# An antibody Fv against an Oleiphilus HPt domain-containing protein

The binder covered a mostly helical surface of an HPt domain-containing protein from unclassified Oleiphilus, where acidic side chains and a few lysines lay among hydrophobic residues.

Target sequence: MSDQTSESQCIDMDKLTETFMNNMDIVKQVLSSFKGSFVTFEEEFLNAQQQGDTELMSRLAHGLKGSAGNIRASSLSAKAADLQHKIDLGEAPGLLAEEVISGLAALICEIDAVTTG

Starting Fv: VH: EVQLQESGPSLVKPSQTLSLTCSVTGDSRLYSVWSWIRKFPGNKLEYMGYIDNAGSTAYHPSLKSRISITRDTSKNQYYLQLNSVTTEDTATYYCARSSEDYWGQGTSVTVSS VL: DIVLTQSPATLSVTPGDSVSLSCRASQSVSDRLHWYQQKSHESPRLLIKYASTLESGIPSRFSGSGSGTDFTLSINSVETEDFGMYFCQQSDDDIITFGGGTKLEIK

Modelled complex:
Amino acid sequence: MSDQTSESQCIDMDKLTETFMNNMDIVKQVLSSFKGSFVTFEEEFLNAQQQGDTELMSRLAHGLKGSAGNIRASSLSAKAADLQHKIDLGEAPGLLAEEVISGLAALICEIDAVTTG
Amino acid sequence: EVQLQESGPSLVKPSQTLSLTCSVTGDSRLYSVWSWIRKFPGNKLEYMGYIDNAGSTAYHPSLKSRISITRDTSKNQYYLQLNSVTTEDTATYYCARSSEDYWGQGTSVTVSS
Amino acid sequence: DIVLTQSPATLSVTPGDSVSLSCRASQSVSDRLHWYQQKSHESPRLLIKYASTLESGIPSRFSGSGSGTDFTLSINSVETEDFGMYFCQQSDDDIITFGGGTKLEIK
């Protein structure tokens, strides 16, 4: 009887669970591995930008794009792709970087909620 | 929580430089974009520009020749300088963090003889 | 510069009415269109981000739709605290622009 009002969510959990044949242990392991790989993304990206290392900035954005897609976080994956494209054009990442970093923080919070049960 | 507070003069004479300070507390992020926005009489909003935590800036093209946005990371302060002001620069000036809805309360600046 | 055109300039309504506010961009901004409310003597408040995502703490009577160039903010059953100015803003490039605003006022 509660209305299933859509909440903002970063992960398509139905697709992710189906991808791993409804094995929630594997799903949780994949999500935990994603968190471990990307919890330092903000610091790495800022450091790369401060050093003018645009190749590293592009690789960081590319890695996030691919990994977010693999866990069915398609909105963040698309935003990371836009960020990579802007970097590859030689433009300052500015607002797109803040958008990606904010989305990643929200995704990590959602992962924590799913995996700490 | 993140809090932003604008400060500076409320009255500036034409041809002078307007200087404003945005003081930030409670921000825990390493990467943020800090913006200056102004609201003219008649409710028109103009995005003036930003600075990020790496020091990169972007400015509205109409202001590019006379705007400067800078920061002091040791004080968590962000500064707006607008040179050669005219009465057309009379507005309420806001600082904001662009990716989240944190805005200062605004400071009213009048440019008048 | 991406020009955002809001219409109508003024909407006069009675509490309980449902309304829609339009924002049209001069070029595609994909989903990077955001809606702000500003009441007298207050700072702008973000309502909708990325065309349709309701900001935390905003009543569910607010909703957003559209993509590309045509966007709509909808208010289902306007309440007295909803009167004020509404602005759209695009963030598709570093030259952020705002619409001219729609004033929602009591009839």
């Amino acid at each position: 009887m509660s209305d299933q009002t859509s909440e903002s969510q970063c992960i398509d959990m139905d697709k992710l669970t189906e991808t791993f044949m409804n094995n929630m242990d594997i799903v949780k392991q994949v999500l935990s591995s994603f968190k471990g790989s990307f919890v330092t993304f903000e610091e790495e990206f800022l450091n790369a930008q401060q050093q003018g290392d645009t190749e590293l900035m592009s690789r960081l954005a590319h890695g996030l794009k691919g990994s977010a897609g693999n866990i069915r976080a398609s909105s963040l994956s698309a935003k990371a792709a836009d960020l990579q494209h802007k970097i590859d054009l030689g433009e300052a990442p500015g607002l797109l970087a803040e958008e990606v970093i904010s989305g990643l923080a929200a995704l990590i919070c959602e992962i924590d909620a799913v995996t700490t049960g | 929580e993140v809090q932003l507070q604008e400060s500076g003069p409320s009255l500036v004479k034409p041809s002078q430089t307007l200087s404003l300070t945005c003081s930030v507390t409670g921000d825990s992020r390493l990467y943020s974009v800090w913006s200056w926005i102004r609201k003219f009489p008649g409710n028109k909003l103009e995005y003036m520009g930003y600075i990020d935590n790496a020091g990169s800036t972007a400015y509205h093209p109409s202001l590019k020749s006379r705007i400067s946005i800078t920061r002091d990371t040791s004080k968590n302060q962000y500064y707006l300088q607008l040179n050669s002001v005219t009465t057309e620069d009379t507005a309420t000036y806001y600082c904001a963090r662009s990716s989240e809805d944190y805005w200062g309360q605004g400071t009213s600046v009048t440019v008048s003889s | 510069d991406i020009v955002l055109t809001q219409s109508p300039a003024t909407l006069s309504v009675t509490p309980g009415d449902s309304v829609s506010l339009s924002c049209r961009a001069s070029q595609s901004v994909s989903d990077r269109l955001h809606w702000y409310q500003q009441k007298s003597h207050e700072s702008p408040r973000l309502l909708i981000k990325y065309a349709s995502t309701l900001e935390s703490g905003i009543p569910s009577r607010f909703s957003g739709s559209g993509s590309g160039t045509d966007f709509t903010l909808s208010i289902n059953s306007v309440e007295t605290e909803d009167f004020g100015m509404y602005f759209c803003q695009q963030s598709d490039d570093d030259i952020i622009t705002f619409g001219g605003g729609t004033k929602l006022e009591i009839k």

Binding was never measured; all structures and outcomes here were computed predictions. Numbering runs sequentially along each chain rather than by an antibody scheme. Each design was made from the running best, initially the starting Fv.

## Design 1: heavy-chain V33->R and S98->Y

Heavy-chain V33 lay against target G94, L95 and E98, while heavy-chain S98 grazed the latter two. According to the structural model, the pair greatly decreased binding. No reliable pose emerged, perhaps because the larger side chains lacked room.

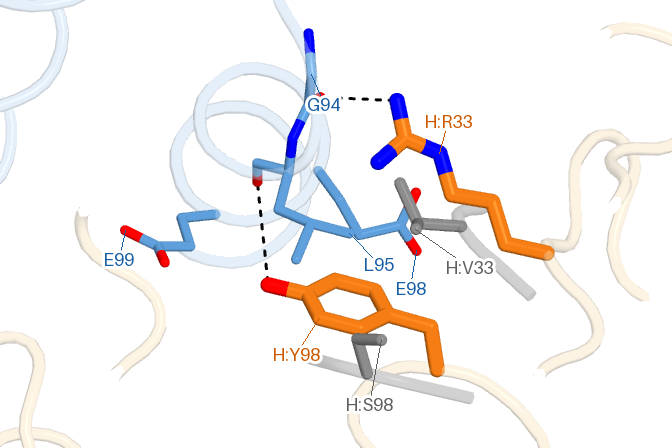
Heavy-chain V33->R and S98->Y near target G94, L95 and E98, with old side chains gray, new ones orange and target residues blue. Each close-up shows one of several predicted models, with close polar atoms joined by dashes; only those that persist from model to model count as bonds in the text.

## Design 2: light-chain R32->N and T53->Q

Light-chain R32 formed salt bridges with target D82 and E99; light-chain T53 had no stable contact. As a variant of the running best, this was a weaker predicted binder. The asparagine hydrogen-bonded to target K79, probably a poor exchange for pairing opposite charges.

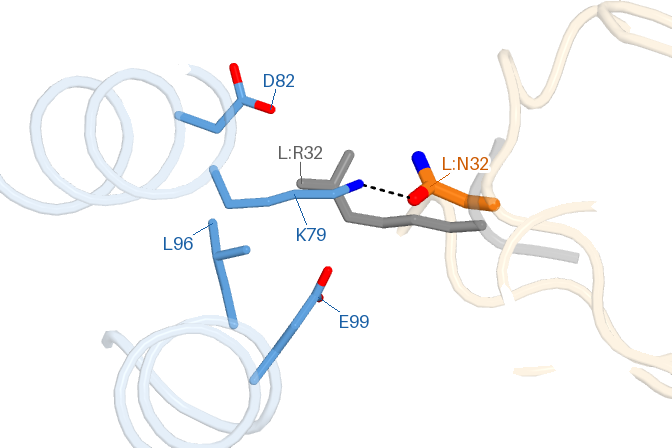
Light-chain R32->N near target K79, D82 and E99.

## Design 3: heavy-chain S56->N and light-chain S91->T

Heavy-chain S56 hydrogen-bonded to target Q49; light-chain S91 made no lasting contact. The pair, compared with the running best, was predicted to enhance affinity and was carried forward. Heavy-chain N56 rested on target A92, heavy-chain Y31 gained target F45 and Q49, and heavy-chain N53 reached target L46. The broader packing may have helped, though neither change was tested alone.

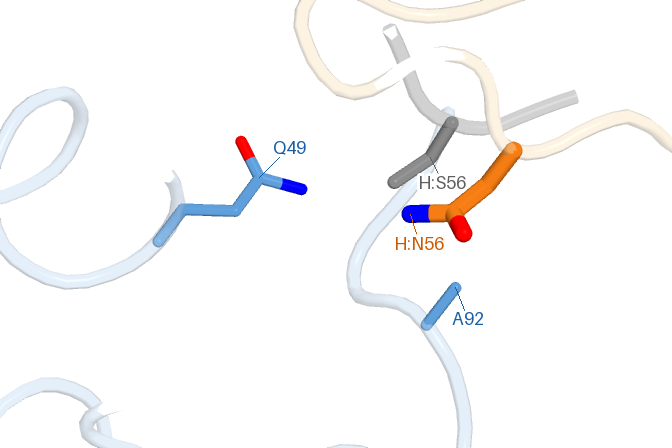
Heavy-chain S56->N near target Q49 and A92.

## Design 4: light-chain Y50->M and D94->N

Light-chain Y50 touched target K79 and hydrogen-bonded to E99; light-chain D94 formed a salt bridge with target K86. Carrying both changes, the binder was expected to be much weaker than the running best. Methionine kept the packing without the hydrogen bond, and asparagine reduced the salt bridge to a hydrogen bond. Either loss could have mattered.

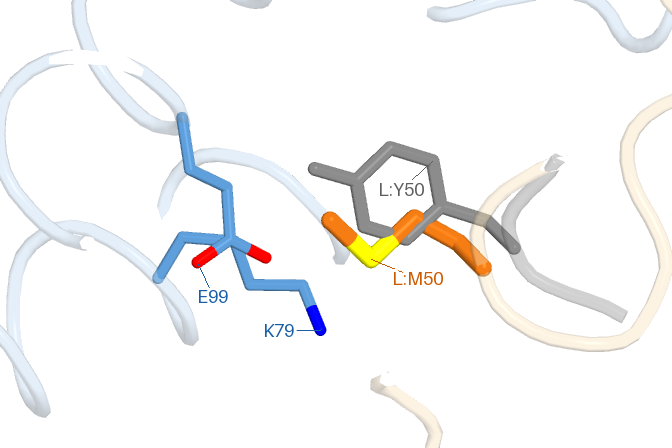
Light-chain Y50->M near target K79 and E99.

## Design 5: heavy-chain Y31->F and light-chain T91->S

Heavy-chain Y31 nestled among target E42, F45, Q49, A97, E98 and I101; light-chain T91 had no regular partner. In the structural model, the changes decreased binding. Phenylalanine kept most contacts, trading target F45 for L46, so the contacts offered no clear explanation.

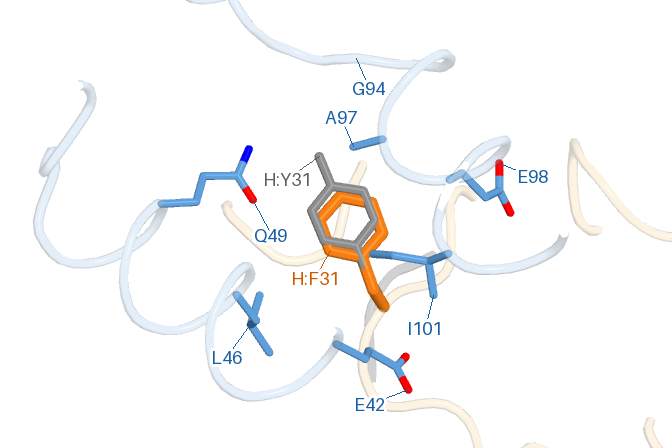
Heavy-chain Y31->F near target E42, L46, Q49 and I101.

## Design 6: heavy-chain Y31->L, V33->I and N53->V

Heavy-chain Y31 occupied the patch around target F45, heavy-chain V33 touched target L95 and E98, and heavy-chain N53 met target L46. This variant was a stronger predicted binder and became the running best. Leucine contacted target E42, F45, L46 and I101, isoleucine added target G94, and valine stayed on target L46. Together they plausibly matched this hydrophobic surface better.

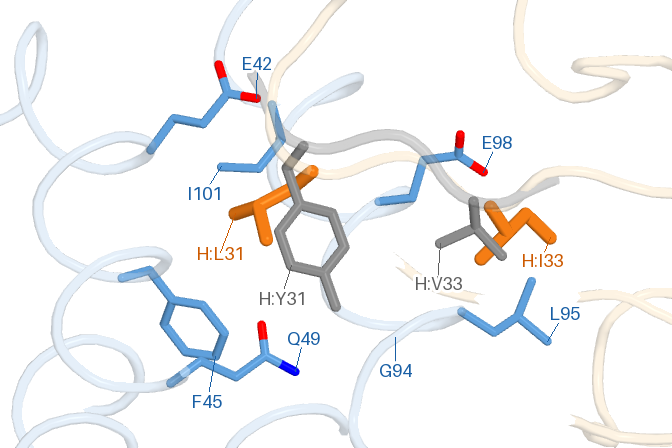
Heavy-chain Y31->L and V33->I near target F45, G94, L95 and I101.

## Design 7: heavy-chain L31->Y and light-chain Y50->T

Heavy-chain L31 sat against target E42, F45, L46 and I101; light-chain Y50 engaged target K79 and E99. Compared with the running best, the pair was predicted to reduce affinity. The new tyrosine packed widely and hydrogen-bonded to target Q49, but threonine scarcely reached target K79 and E99, the likelier source of the loss.

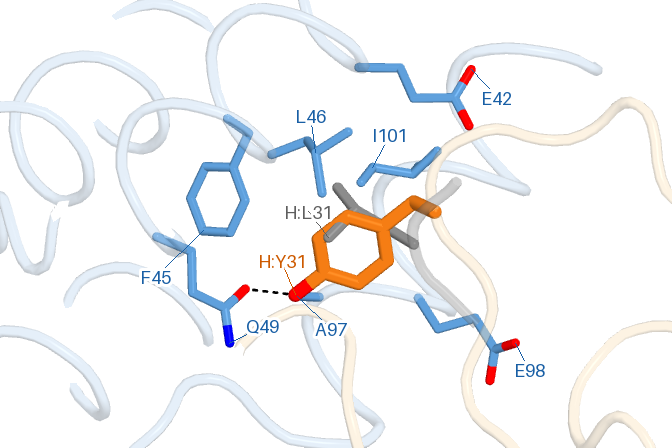
Heavy-chain L31->Y near target F45, L46 and Q49.

## Design 8: heavy-chain L31->Y and S98->D, light-chain Y50->T

Heavy-chain L31 covered the patch around target F45, light-chain Y50 held target E99, and heavy-chain S98 lacked a stable contact. Carrying these changes, the binder was modelled as far weaker, with no dependable pose. The aspartate may have been repelled by nearby target E98.

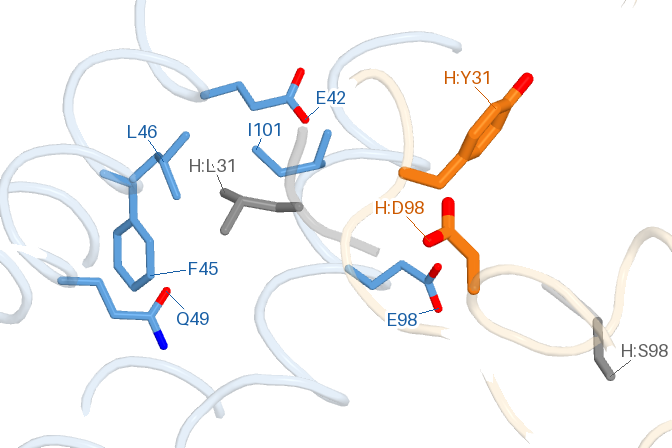
Heavy-chain L31->Y and S98->D, overlaid on the earlier pose, near target Q49 and E98.

## Design 9: heavy-chain L31->Y and S98->D, light-chain D92->Y

Of the replaced residues, only heavy-chain L31 consistently touched the target, around F45 and I101. According to the structural model, the changes sharply decreased binding. The pose was uncertain even with light-chain Y50 intact, adding suspicion to the new aspartate.

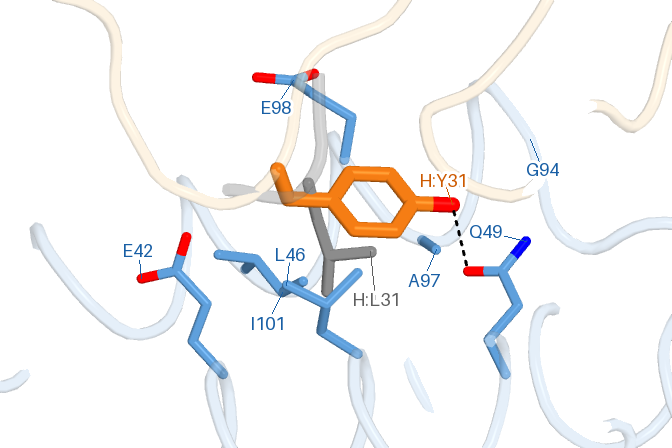
Heavy-chain L31->Y near target E42, Q49 and E98.

## Design 10: heavy-chain W34->R and S98->D

Neither heavy-chain W34 nor S98 made lasting target contact. As a variant of the running best, this was a far weaker predicted binder and could not be placed reliably. Besides possible repulsion of the aspartate, replacing a normally buried tryptophan may have disturbed the fold.

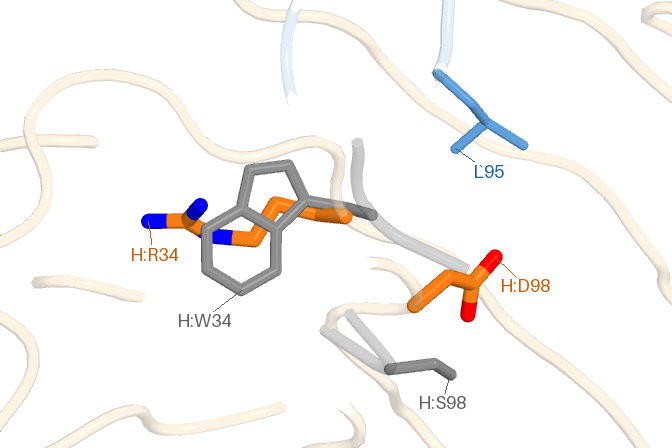
Heavy-chain W34->R and S98->D near target L95.

## Design 11: heavy-chain R29->K and L31->Y, light-chain Y50->T

Heavy-chain R29 and L31 both touched target E42 and I101; light-chain Y50 lay on target K79 and E99. The changes were predicted to reduce affinity relative to the running best. The new tyrosine hydrogen-bonded to target Q49, but lysine and threonine made only glancing contacts, which probably outweighed that gain.

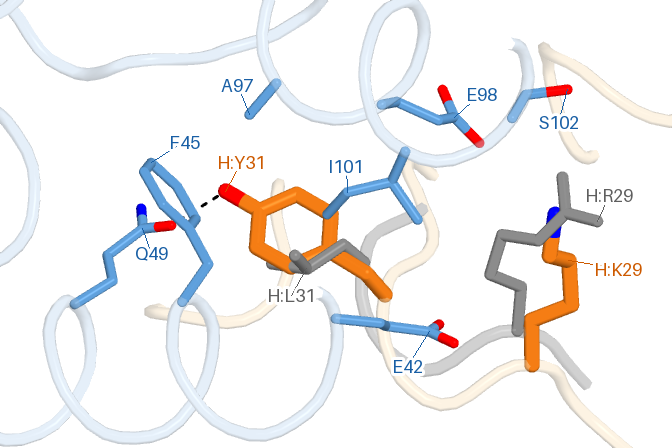
Heavy-chain R29->K and L31->Y near target E42, Q49, I101 and S102.

## Design 12: heavy-chain R29->Y and L31->R

Heavy-chain R29 and L31 shared target E42 and I101, with the leucine also covering F45 and L46. Carrying this pair, the binder was expected to be much weaker. Tyrosine found no steady partner, and arginine formed a salt bridge with target E42 that apparently could not replace the hydrophobic packing.

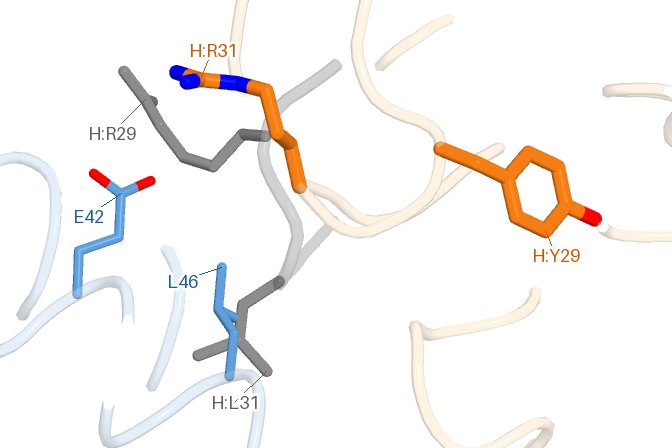
Heavy-chain R29->Y and L31->R near target E42 and L46, with the old binder overlaid on the new pose.

## Design 13: heavy-chain R29->M and D52->E

Heavy-chain R29 leaned on target E42 and I101, and heavy-chain D52 on target G94. According to the structural model, the pair greatly decreased binding. No trustworthy pose remained to explain why; a lost positive charge and crowding by the longer glutamate were both possible.

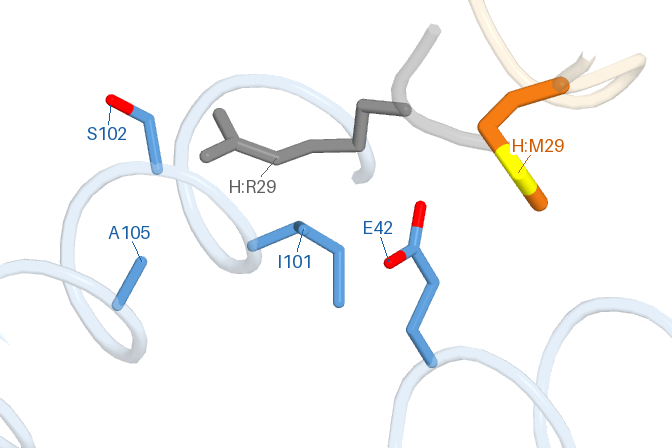
Heavy-chain R29->M, overlaid on the earlier pose, near target E42 and I101.

## Design 14: heavy-chain S32->L and Y50->R, light-chain L54->F

Heavy-chain S32 brushed target E98, heavy-chain Y50 brushed target L95, and light-chain L54 had no stable contact. This variant was a much weaker predicted binder. Arginine packed against target L95, while leucine and phenylalanine only skimmed the target. The binder shifted, and heavy-chain R29 and L30 lost interactions with target E42, possibly because of the added bulk.

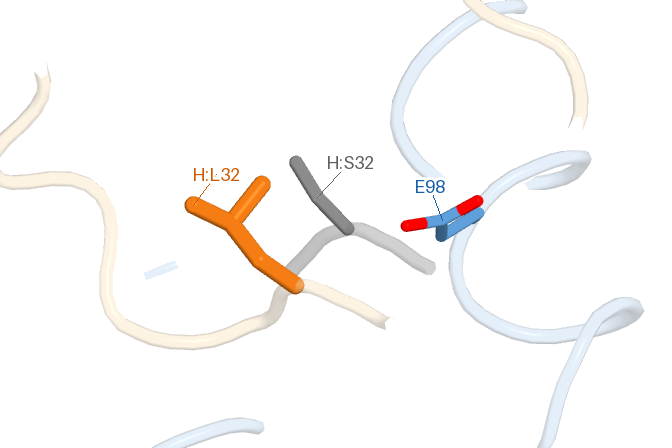
Heavy-chain S32->L near target E98.

## Design 15: heavy-chain L31->Y and E100->G

Heavy-chain L31 contacted target E42, F45, L46 and I101; heavy-chain E100 had no regular partner. Compared with the running best, the pair was predicted to enhance affinity and was kept. Tyrosine added packing against target G94, A97 and E98 and a hydrogen bond to Q49. Glycine made no stable contact, but target E98 gained a salt bridge with heavy-chain R29 and a hydrogen bond with heavy-chain S98. Removing a negative charge near this acidic surface may have complemented the tyrosine.

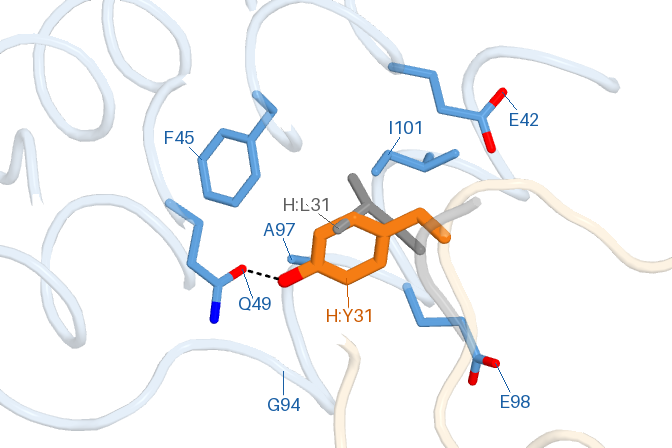
Heavy-chain L31->Y near target Q49, G94, A97 and E98.

## Design 16: heavy-chain Y31->Q and light-chain T53->S

Heavy-chain Y31 spanned the target helices bearing F45 and I101; light-chain T53 grazed target Q9. Carrying both changes, the binder was predicted to be far weaker. Glutamine retained only target L46 and the hydrogen bond to Q49, suggesting that this bond could not stand in for the ring's packing.

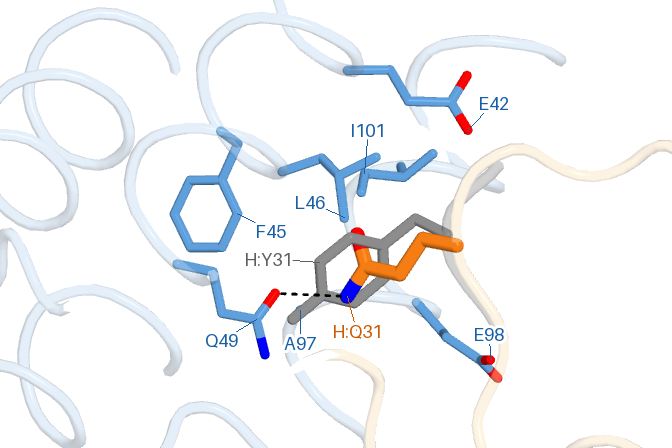
Heavy-chain Y31->Q near target F45, L46, Q49 and I101.

## Design 17: heavy-chain Y31->F and N56->S

Heavy-chain Y31 packed broadly and hydrogen-bonded to target E42 and Q49; heavy-chain N56 rested on target A92. According to the structural model, the changes decreased binding. Phenylalanine lost those bonds and some packing, and serine hardly reached target A92. Either could have been responsible.

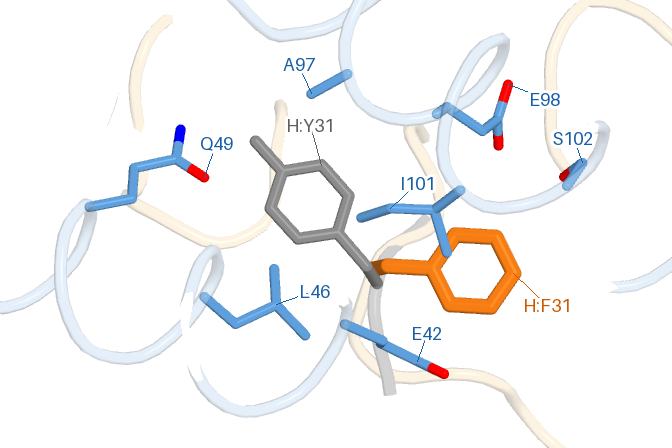
Heavy-chain Y31->F near target E42, L46, Q49 and I101.

## Design 18: heavy-chain L30->V and Y31->R

Heavy-chain L30 and Y31 both made backbone hydrogen bonds with target E42, and the tyrosine lay between the helices. As a variant of the running best, this was a weaker predicted binder. The pose moved, valine lost contact, and arginine reached target E43, L46, N47 and Q50. Its new polar bonds seemingly did not repay the lost packing.

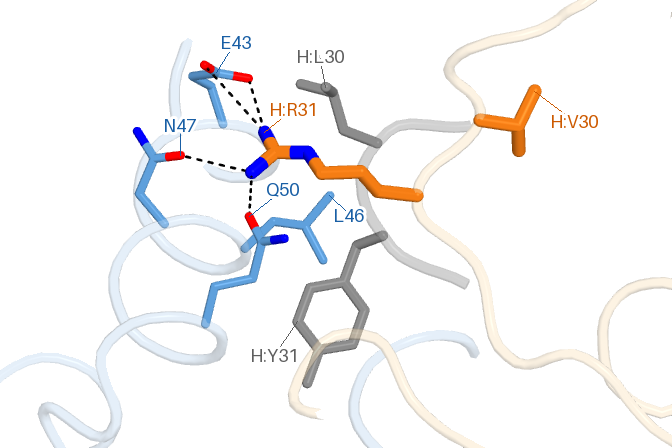
Heavy-chain L30->V and Y31->R near target E43, L46, N47 and Q50, with the old binder overlaid on the new pose.

## The final sequence and the target's preferences

Design 15 was the overall best, predicted to bind far better than the start. It carried heavy-chain V33->I, N53->V, S56->N and E100->G and light-chain S91->T, with heavy-chain Y31 restored.

Final Fv: VH: EVQLQESGPSLVKPSQTLSLTCSVTGDSRLYSIWSWIRKFPGNKLEYMGYIDVAGNTAYHPSLKSRISITRDTSKNQYYLQLNSVTTEDTATYYCARSSGDYWGQGTSVTVSS VL: DIVLTQSPATLSVTPGDSVSLSCRASQSVSDRLHWYQQKSHESPRLLIKYASTLESGIPSRFSGSGSGTDFTLSINSVETEDFGMYFCQQTDDDIITFGGGTKLEIK

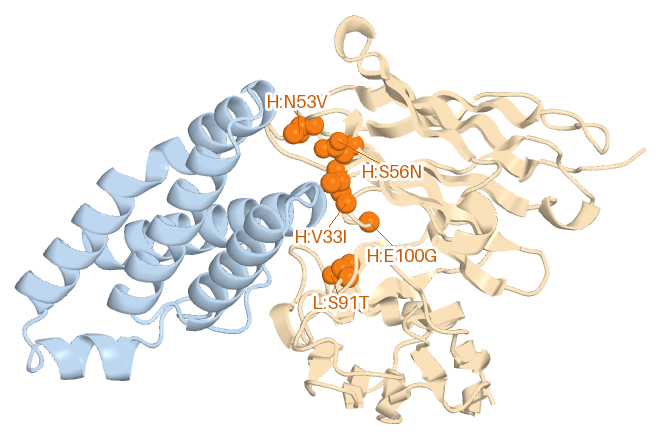
The final complex, with the target pale blue, the binder pale orange and side chains that differ from the start as orange spheres.

The predictions favored a hydrophobic center with complementary charges around it. Heavy-chain position 31 needed a side chain that packed among target F45, L46 and I101: leucine served, and tyrosine could also hydrogen-bond to target Q49. The favored designs placed aliphatic heavy-chain I33 and V53 on target L95 and L46, and heavy-chain N56 on target A92. Around them, heavy-chain R29 paired with target E98, light-chain R32 with target D82 and E99, light-chain Y50 with target E99, and light-chain D31 and D94 with target K79 and K86.

The predictions disfavored designs with arginine, glutamine or phenylalanine at heavy-chain 31, aspartate or tyrosine in place of the small heavy-chain S98, or weakened light-chain salt bridges and hydrogen bonds. Because changes always came in groups, each single-position preference remained an inference.